# Reshaping a nanobody against an IPExxxVDY family protein

The starting design is a nanobody that sits against its target, an IPExxxVDY family protein from Bacteroidota, using all three CDR loops.

Target sequence: MKKKVHKLVSEPNEQFSLIGIVTHENDYRLSWAFNQNLRFEFTKAESLCIEQPKLEENPVFSVFRFDDEECFIQYQLISNKSENGFLIPELKNIDFILKISGEVTDPSFKELVLKIKKMEYVSTAFKIDDLSTKALKNLIF

Starting nanobody: QLQLVESGGGLVQAGGSMRLSCAASRNIIDYAVGWHRQAPGKQRELVAKIKSSRTDYADSVKGRFTISRDNTKNTVYLQMNSLKVEDTAVYYCAASIGPIGDRYWGQGTQVTVSS

Folding the sequences together gives this model.
């Protein structure tokens, strides 16, 4: 019991939560919807390029970013699909992943999921759990 | 609905110290809380913020101001040391959970630093 205190985690950003989003809209329309309906401030960030040796071109996934500085939270809206691949192949049904870096309580997380589900351009949204180590590595950038 | 009440403001001579309190009407453990200030004719600026154990400060107050919280009293404090005339402002506390949650503001407390 007393030994747990010295094993506190020292790495930054190892606390993140994931929401999967299913939509027929593109990244610009979805990010705009977050900004209009949920008061986010998403802007286009550098895209994520994943090396795929079996493809002629490495797949590229768009990223939109919003830093809520007052709450110490970073939001990244990341496409899961490209013309030639998936960022997280085990989640083929997911169009976008919302990565939330920072401390978020369970009630706040659940409220966010519910509000995303109600957005006009969103078919559904849900918490992503139980990803493989490989999948998690693709989300650290 | 969350209510925030600031207290502890008043008149102090330059070089002096003052402690502001922000009392919340209910548990704020999940909230980020910030102290903002607005001097006459200037824009409101964030000077200190706290969430959990993380704190951050505006450059103009680093080393002089300390934000802290007492979760048993639902209260956040701003200890202001080595006060300068430039610190004269109305000080407001604000609390939020994020972009989808409401942001709550107190009514403010006047801090006046005389030379």
């Amino acid at each position: 019991m007393k030994k747990k205190v010295h094993k506190l985690v020292s790495e930054p950003n190892e606390q993140f939560s994931l929401i999967g989003i299913v939509t027929h809209e593109n990244d610009y329309r979805l990010s705009w919807a977050f900004n209009q309906n949920l008061r986010f401030e998403f802007t286009k960030a550098e895209s994520l390029c994943i090396e795929q040796p079996k493809l002629e071109e490495n797949p590229v996934f768009s990223v939109f970013r919003f830093d809520d500085e007052e709450c110490f939270i970073q939001y990244q809206l990341i496409s899961n699909k490209s013309e030639n691949g998936f960022l997280i192949p085990e989640l083929k049904n997911i169009d976008f992943i919302l990565k939330i870096s920072g401390e978020v309580t369970d009630p706040s997380f659940k409220e966010l999921v519910l509000k995303i589900k109600k957005m006009e351009y969103v078919s559904t949204a849900f918490k992503i759990d139980d990803l493989s180590t490989k999948a998690l590595k693709n989300l650290i950038f | 609905q969350l209510q925030l009440v600031e207290s502890g403001g008043g008149l102090v001579q330059a070089g002096g110290s003052m402690r502001l309190s922000c009392a919340a009407s209910r548990n704020i453990i999940d909230y980020a809380v910030g102290w903002h200030r607005q001097a006459p004719g200037k824009q409101r600026e964030l000077v200190a913020k706290i969430k959990s154990s993380r704190t951050d400060y505006a450059d103009s107050v680093k080393g002089r101001f300390t934000i802290s919280r007492d979760n048993t009293k639902n209260t956040v404090y701003l200890q202001m040391n080595s006060l300068k005339v430039e610190d004269t402002a109305v000080y407001y506390c604000a609390a939020s959970i994020g972009p989808i949650g409401d942001r709550y503001w107190g009514q403010g407390t006047q801090v006046t630093v005389s030379s």

Residues are numbered sequentially along each chain, not by an antibody scheme. In the binder's CDR2, Lys49, Lys51, Arg54 and Asp56 gather around target Phe72. In CDR3, Pro99 and Ile100 rest on a largely hydrophobic patch, while Arg103 pairs with target Glu70. CDR1 adds Asp30 against target Thr105 and Ala32 against target Cys71.

Every effect described here rests on how a structure prediction model scores the interface, so both structures and outcomes are computed, not measured. Each step modifies the working design, the best one found up to that point.

## Step 1: G98K

Gly98 in CDR3, which only grazes target Asp68 and Cys71, becomes lysine. Predicted affinity falls, and glycine stays. The variant cannot be placed on the target with confidence, so a lack of room is only a guess at the cause.

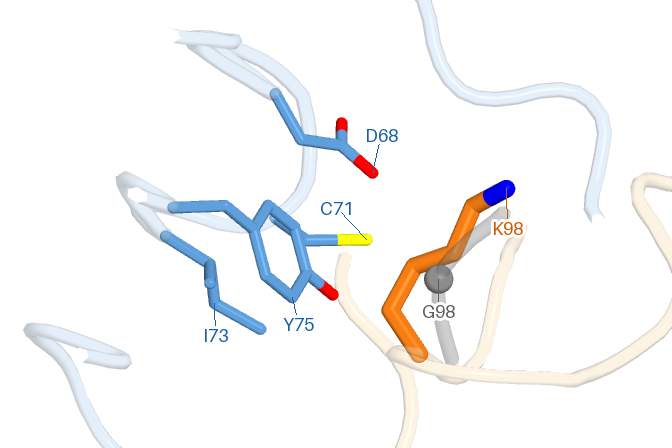
G98K beside target Asp68, Cys71, Ile73 and Tyr75, with the old side chain in gray, the new one in orange and target residues in blue. Here and below, any dashes link polar atoms that lie close in one sampled model; the text goes by what most predictions agree on, which may be fewer bonds.

## Step 2: R54E and G98H

Arg54 in CDR2, which lies against target Phe72, becomes glutamate, while Gly98 becomes histidine. The pair is computed to be unfavorable and is dropped. No reliable pose emerges, and the cost cannot be assigned to either substitution alone.

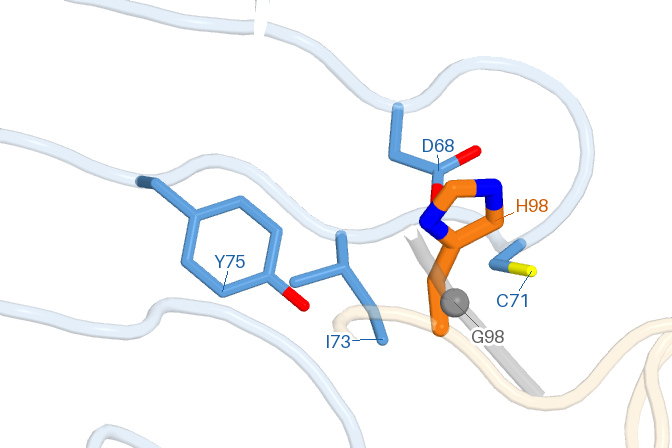
G98H, laid onto the earlier design's pose, near target Asp68, Cys71, Ile73 and Tyr75.

## Step 3: R54P

The same arginine beside target Phe72 now becomes proline. This is predicted to be severely damaging, so Arg54 remains. The binding geometry is uncertain, but proline may distort the CDR2 turn as well as removing the arginine's packing surface.

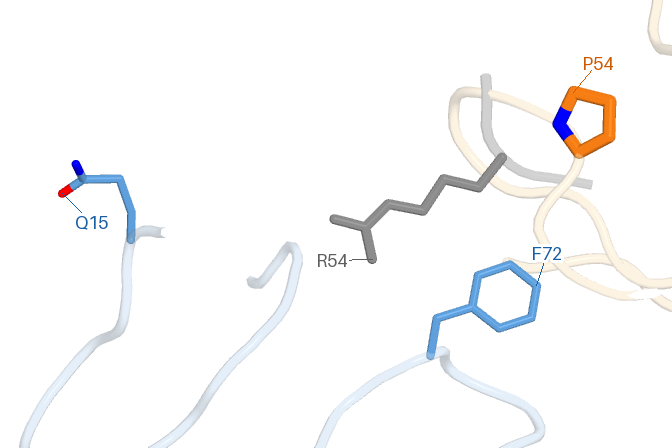
R54P with target Gln15 and Phe72.

## Step 4: S53E and P99V

Ser53 in CDR2, which has no lasting target contact, becomes glutamate. Pro99, nestled against target Phe40, Phe66 and Tyr75, becomes valine. Predicted affinity rises, and both substitutions enter the working design.

Val99 keeps the aromatic contacts, touches target Arg39 and forms backbone hydrogen bonds to target Arg39 and Asp68. Binder Ile100 gains a backbone bond to target Lys115 but leaves target Leu38. Unlike proline, valine has a backbone NH to donate, which may help. Glu53 makes no steady contact, though its contribution cannot be separated out.

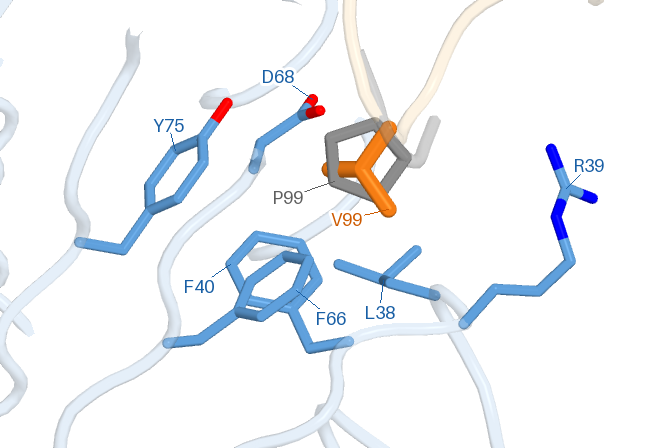
P99V among target Leu38, Arg39, Phe40, Phe66, Asp68 and Tyr75.

## Step 5: I100V

Ile100, whose side chain meets target Ser108, Glu111 and Leu112, is shortened to valine. The change is computed to be unfavorable and is discarded. Val100 still touches the target helix, but neighboring Val99 shifts away from target Arg39 and Phe40. Isoleucine's extra carbon may help seat the whole loop tip.

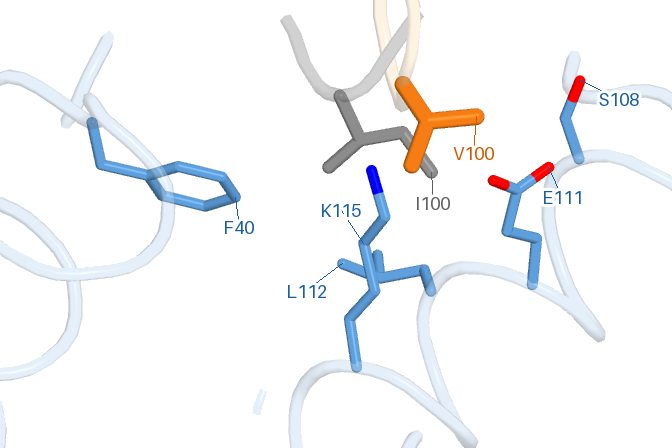
I100V with target Phe40, Ser108, Glu111, Leu112 and Lys115.

## Step 6: A32F

Phenylalanine replaces Ala32, the CDR1 residue resting on target Cys71. Predicted affinity falls steeply, and alanine is retained. There is no trustworthy pose to inspect, but a ring may be too large for a space that suits a methyl group.

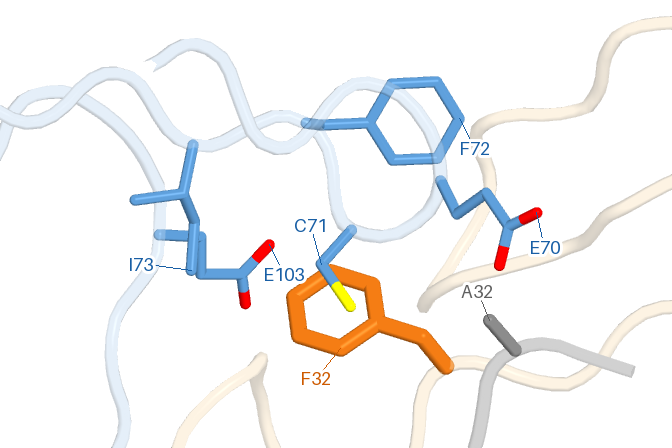
A32F near target Glu70, Cys71, Phe72, Ile73 and Glu103.

## Step 7: G98Q

Gly98, still just brushing target Asp68 and Cys71, becomes glutamine. The substitution is predicted to be very damaging and is not kept. Gln98 adds only glancing contacts, including target Ile73 and Tyr75, while binder Val99 loses its hold on target Arg39. A polar amide may be poorly accommodated in these tight, rather nonpolar surroundings.

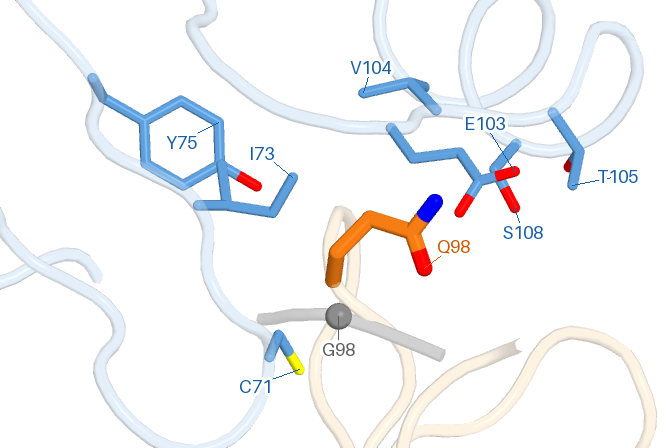
G98Q among target Cys71, Ile73, Tyr75, Val104 and Ser108.

## Step 8: G101F

Another CDR3 glycine, Gly101, lies in faint contact with target Arg39 and becomes phenylalanine. This is predicted to be advantageous, and it joins the working design.

Phe101 lies against target Ser108 and Glu111, and its backbone bonds to target Arg39. Binder Ile100 regains target Leu38 and trades its hydrogen bond to target Lys115 for packing. The ring probably helps by covering more of the helix surface.

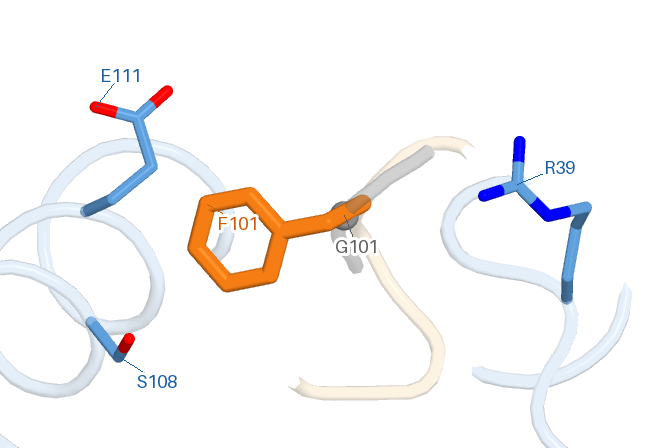
G101F with target Arg39, Ser108 and Glu111.

## Step 9: G98W

Tryptophan takes the place of Gly98, next to target Asp68 and Cys71. The result is computed to be strongly unfavorable, so glycine stays. Trp98 reaches target Ile73, Tyr75, Val104, Ser108, Phe109 and Leu112, while binder Ile100 loses target Glu111. Added contact need not mean a better fit: the bulky ring may wedge the loop out of its preferred position.

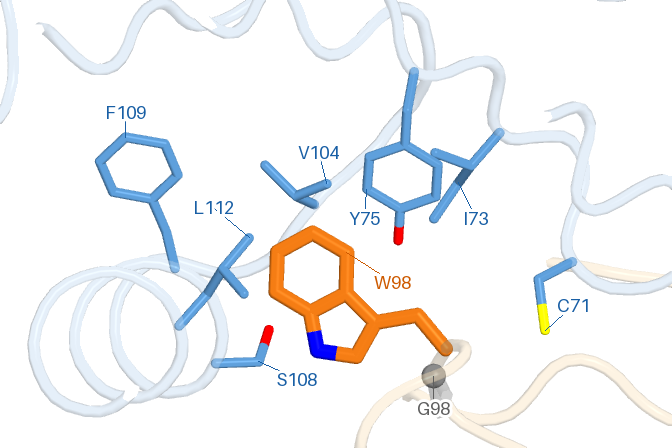
G98W among target Ile73, Tyr75, Val104, Phe109 and Leu112.

## Step 10: N27Q

Asn27 in CDR1, with no consistent target partner, is lengthened to glutamine. This is predicted to be tolerated, with no real gain, and the working design keeps asparagine. Gln27 finds no partner either, as expected for a position outside the interface.

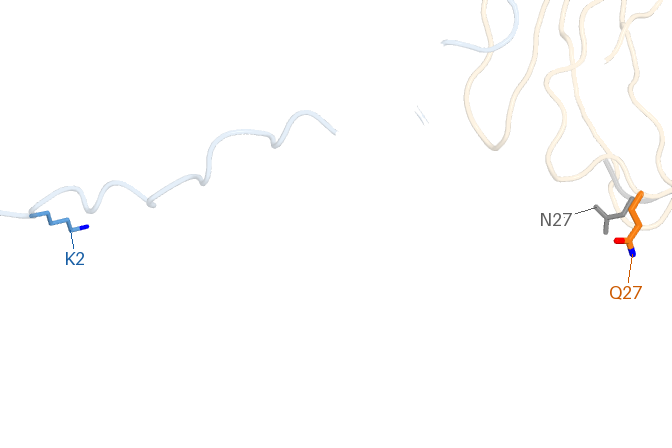
N27Q with target Lys2.

## Step 11: S96K

Ser96 in CDR3, which skims target Cys71, becomes lysine. Predicted affinity rises, and Lys96 is carried forward.

The lysine leans on target Cys71 and forms a salt bridge with target Asp68, while binder Asp102 gains one with target Arg39. Hydrogen bonds are lost from binder His36 to target Glu70, and from binder Val99 and Phe101 to target Arg39. A long, positive side chain beside the acidic target stretch from Asp68 to Glu70 plausibly outweighs those losses.

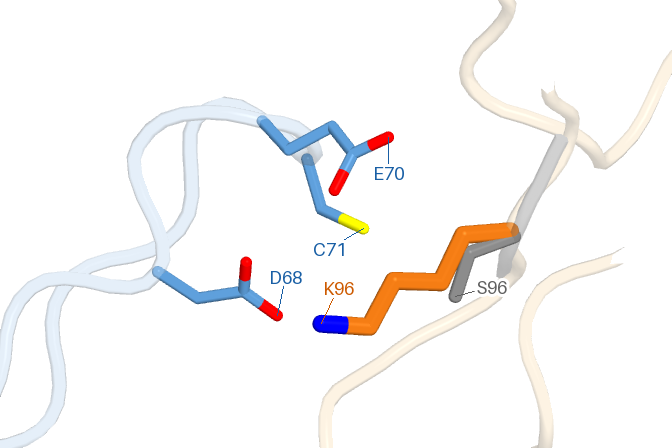
S96K beside target Asp68, Glu70 and Cys71.

## Step 12: R103T

Binder Arg103, salt-bridged to target Glu70, becomes threonine. Predicted affinity holds about level, and arginine stays. Thr103 has no steady target contact, but binder Val99 and Phe101 recover their backbone bonds to target Arg39, and binder Lys51 touches target Cys71. Either these gains compensate, or the bridge contributes little.

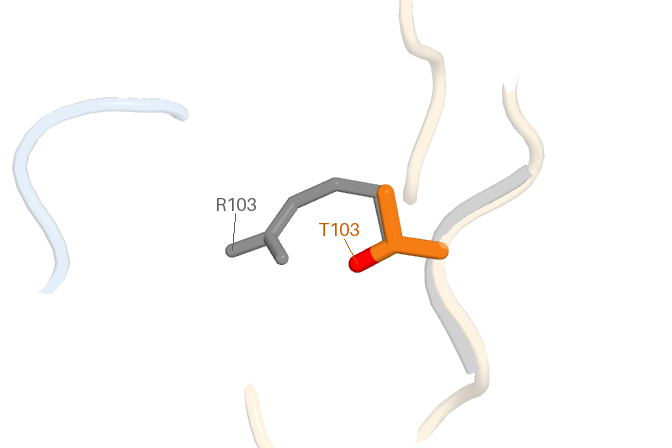
R103T, with the old binder laid onto the new pose and no target residue near enough to draw.

## Step 13: K96I

Isoleucine replaces Lys96, the partner of target Asp68 and Cys71. The substitution is predicted to be highly damaging and is set aside. Ile96 touches target Glu70 and Cys71 but cannot form a salt bridge, and binder Phe101 slips off target Ser108. A branched hydrocarbon seems a poor match for this acidic surface.

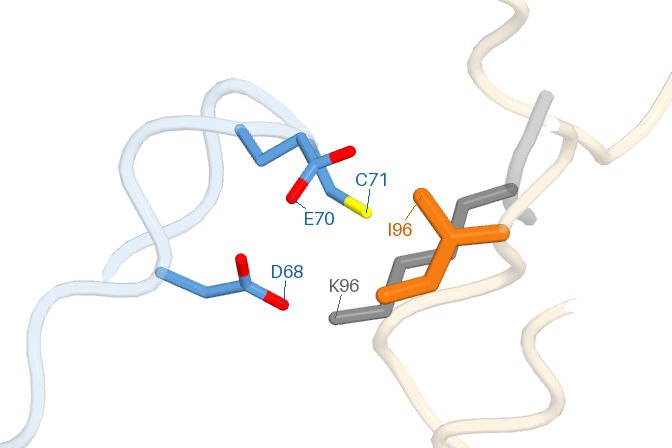
K96I beside target Asp68, Glu70 and Cys71.

## Step 14: A32Y

Ala32, against target Cys71, now becomes tyrosine. Predicted affinity falls sharply, leaving the working design unchanged.

Tyr32 meets target Cys71 and Phe72 and bonds to the backbone of target Glu103. Although new salt bridges appear elsewhere, binder Lys51 loses its bonds to the target backbone, and binder Val99 loses its bond to target Asp68. As with phenylalanine, bulk is the likely problem.

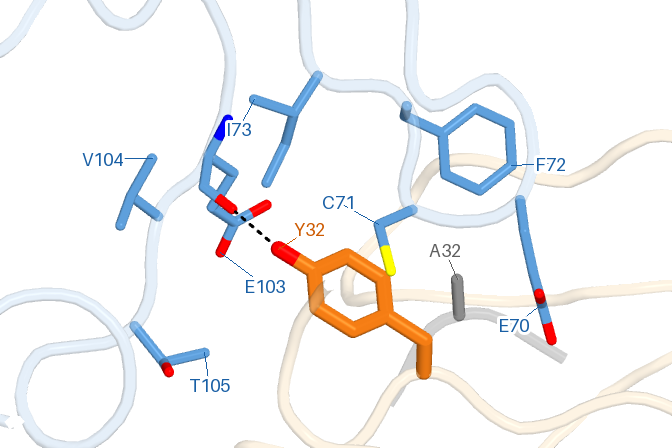
A32Y among target Glu70, Cys71, Phe72, Glu103 and Thr105.

## Step 15: K51R

Lys51 in CDR2 lies on target Phe72 and hydrogen bonds to the backbone of target Cys71 and Glu103. Replacing it with arginine is computed to be favorable, and the working design adopts it.

Arg51 keeps target Cys71 and Phe72 but not the bond to target Glu103, and binder Lys96 loses its bridge to target Asp68. The contacts therefore do not explain the gain, though arginine's flat guanidinium group may suit the aromatic ring.

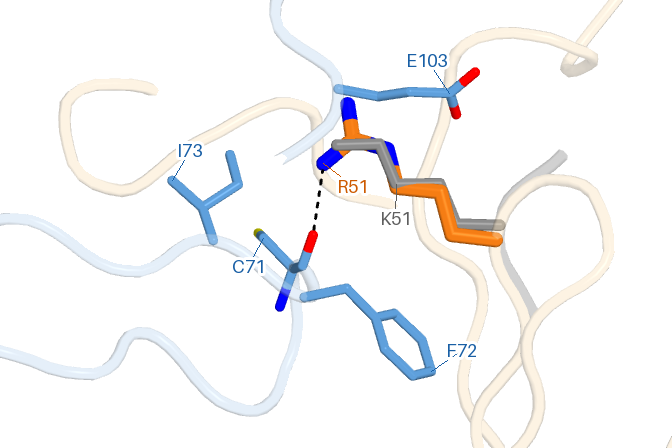
K51R with target Cys71, Phe72, Ile73 and Glu103.

## Step 16: R51L

Arg51, which engages target Cys71 and Phe72, becomes leucine. Predicted affinity falls a long way, and arginine is retained. Leu51 still touches target Phe72 but cannot bond to the backbone of target Cys71. A new bridge from binder Lys96 to target Glu70 does not compensate, suggesting that position 51 needs a hydrogen bond donor, a positive charge or both.

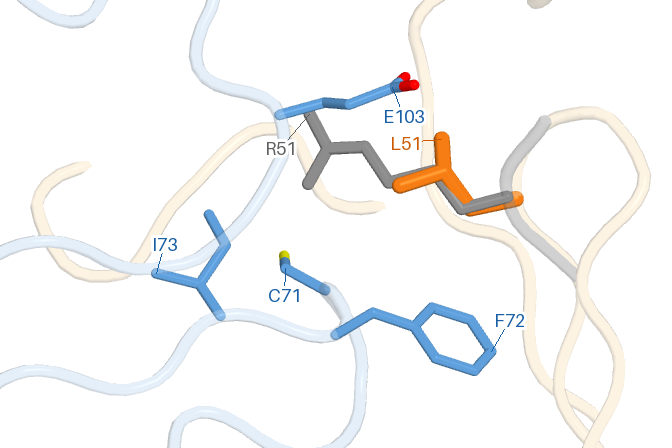
R51L with target Cys71, Phe72, Ile73 and Glu103.

## The design with K51R, S53E, S96K, P99V and G101F

The best design overall comes from step 15. Its predicted affinity is far above that of the start, and its interface is modelled with confidence.

Final sequence: QLQLVESGGGLVQAGGSMRLSCAASRNIIDYAVGWHRQAPGKQRELVAKIRSERTDYADSVKGRFTISRDNTKNTVYLQMNSLKVEDTAVYYCAAKIGVIFDRYWGQGTQVTVSS

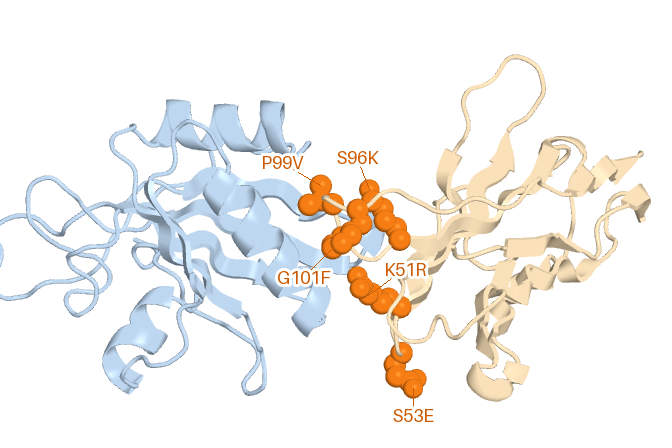
The final complex, with the target in pale blue, the binder in pale orange and side chains that differ from the start as orange spheres.

## What this target wants

The predictions favor a hydrophobic CDR3 tip. Val99 covers target Phe40, Phe66 and Tyr75 while its backbone bonds to target Asp68. Ile100, preferred over valine, joins Phe101 against the target helix around Glu111.

Along target Asp68 to Phe72, they favor long, positive side chains: arginine at binder position 51, bonding to the target backbone, and lysine at 96. The aliphatic replacements tried at these positions are predicted to be very costly. Individual salt bridges look less decisive, since binder Arg103 can lose its bridge with little effect and Lys96 ends without one.

The predictions also favor keeping the binder small at Ala32 and Gly98, and avoiding proline at 54. Aromatic bulk is computed to help at position 101, but to hurt at 32 and 98, even when it adds contacts.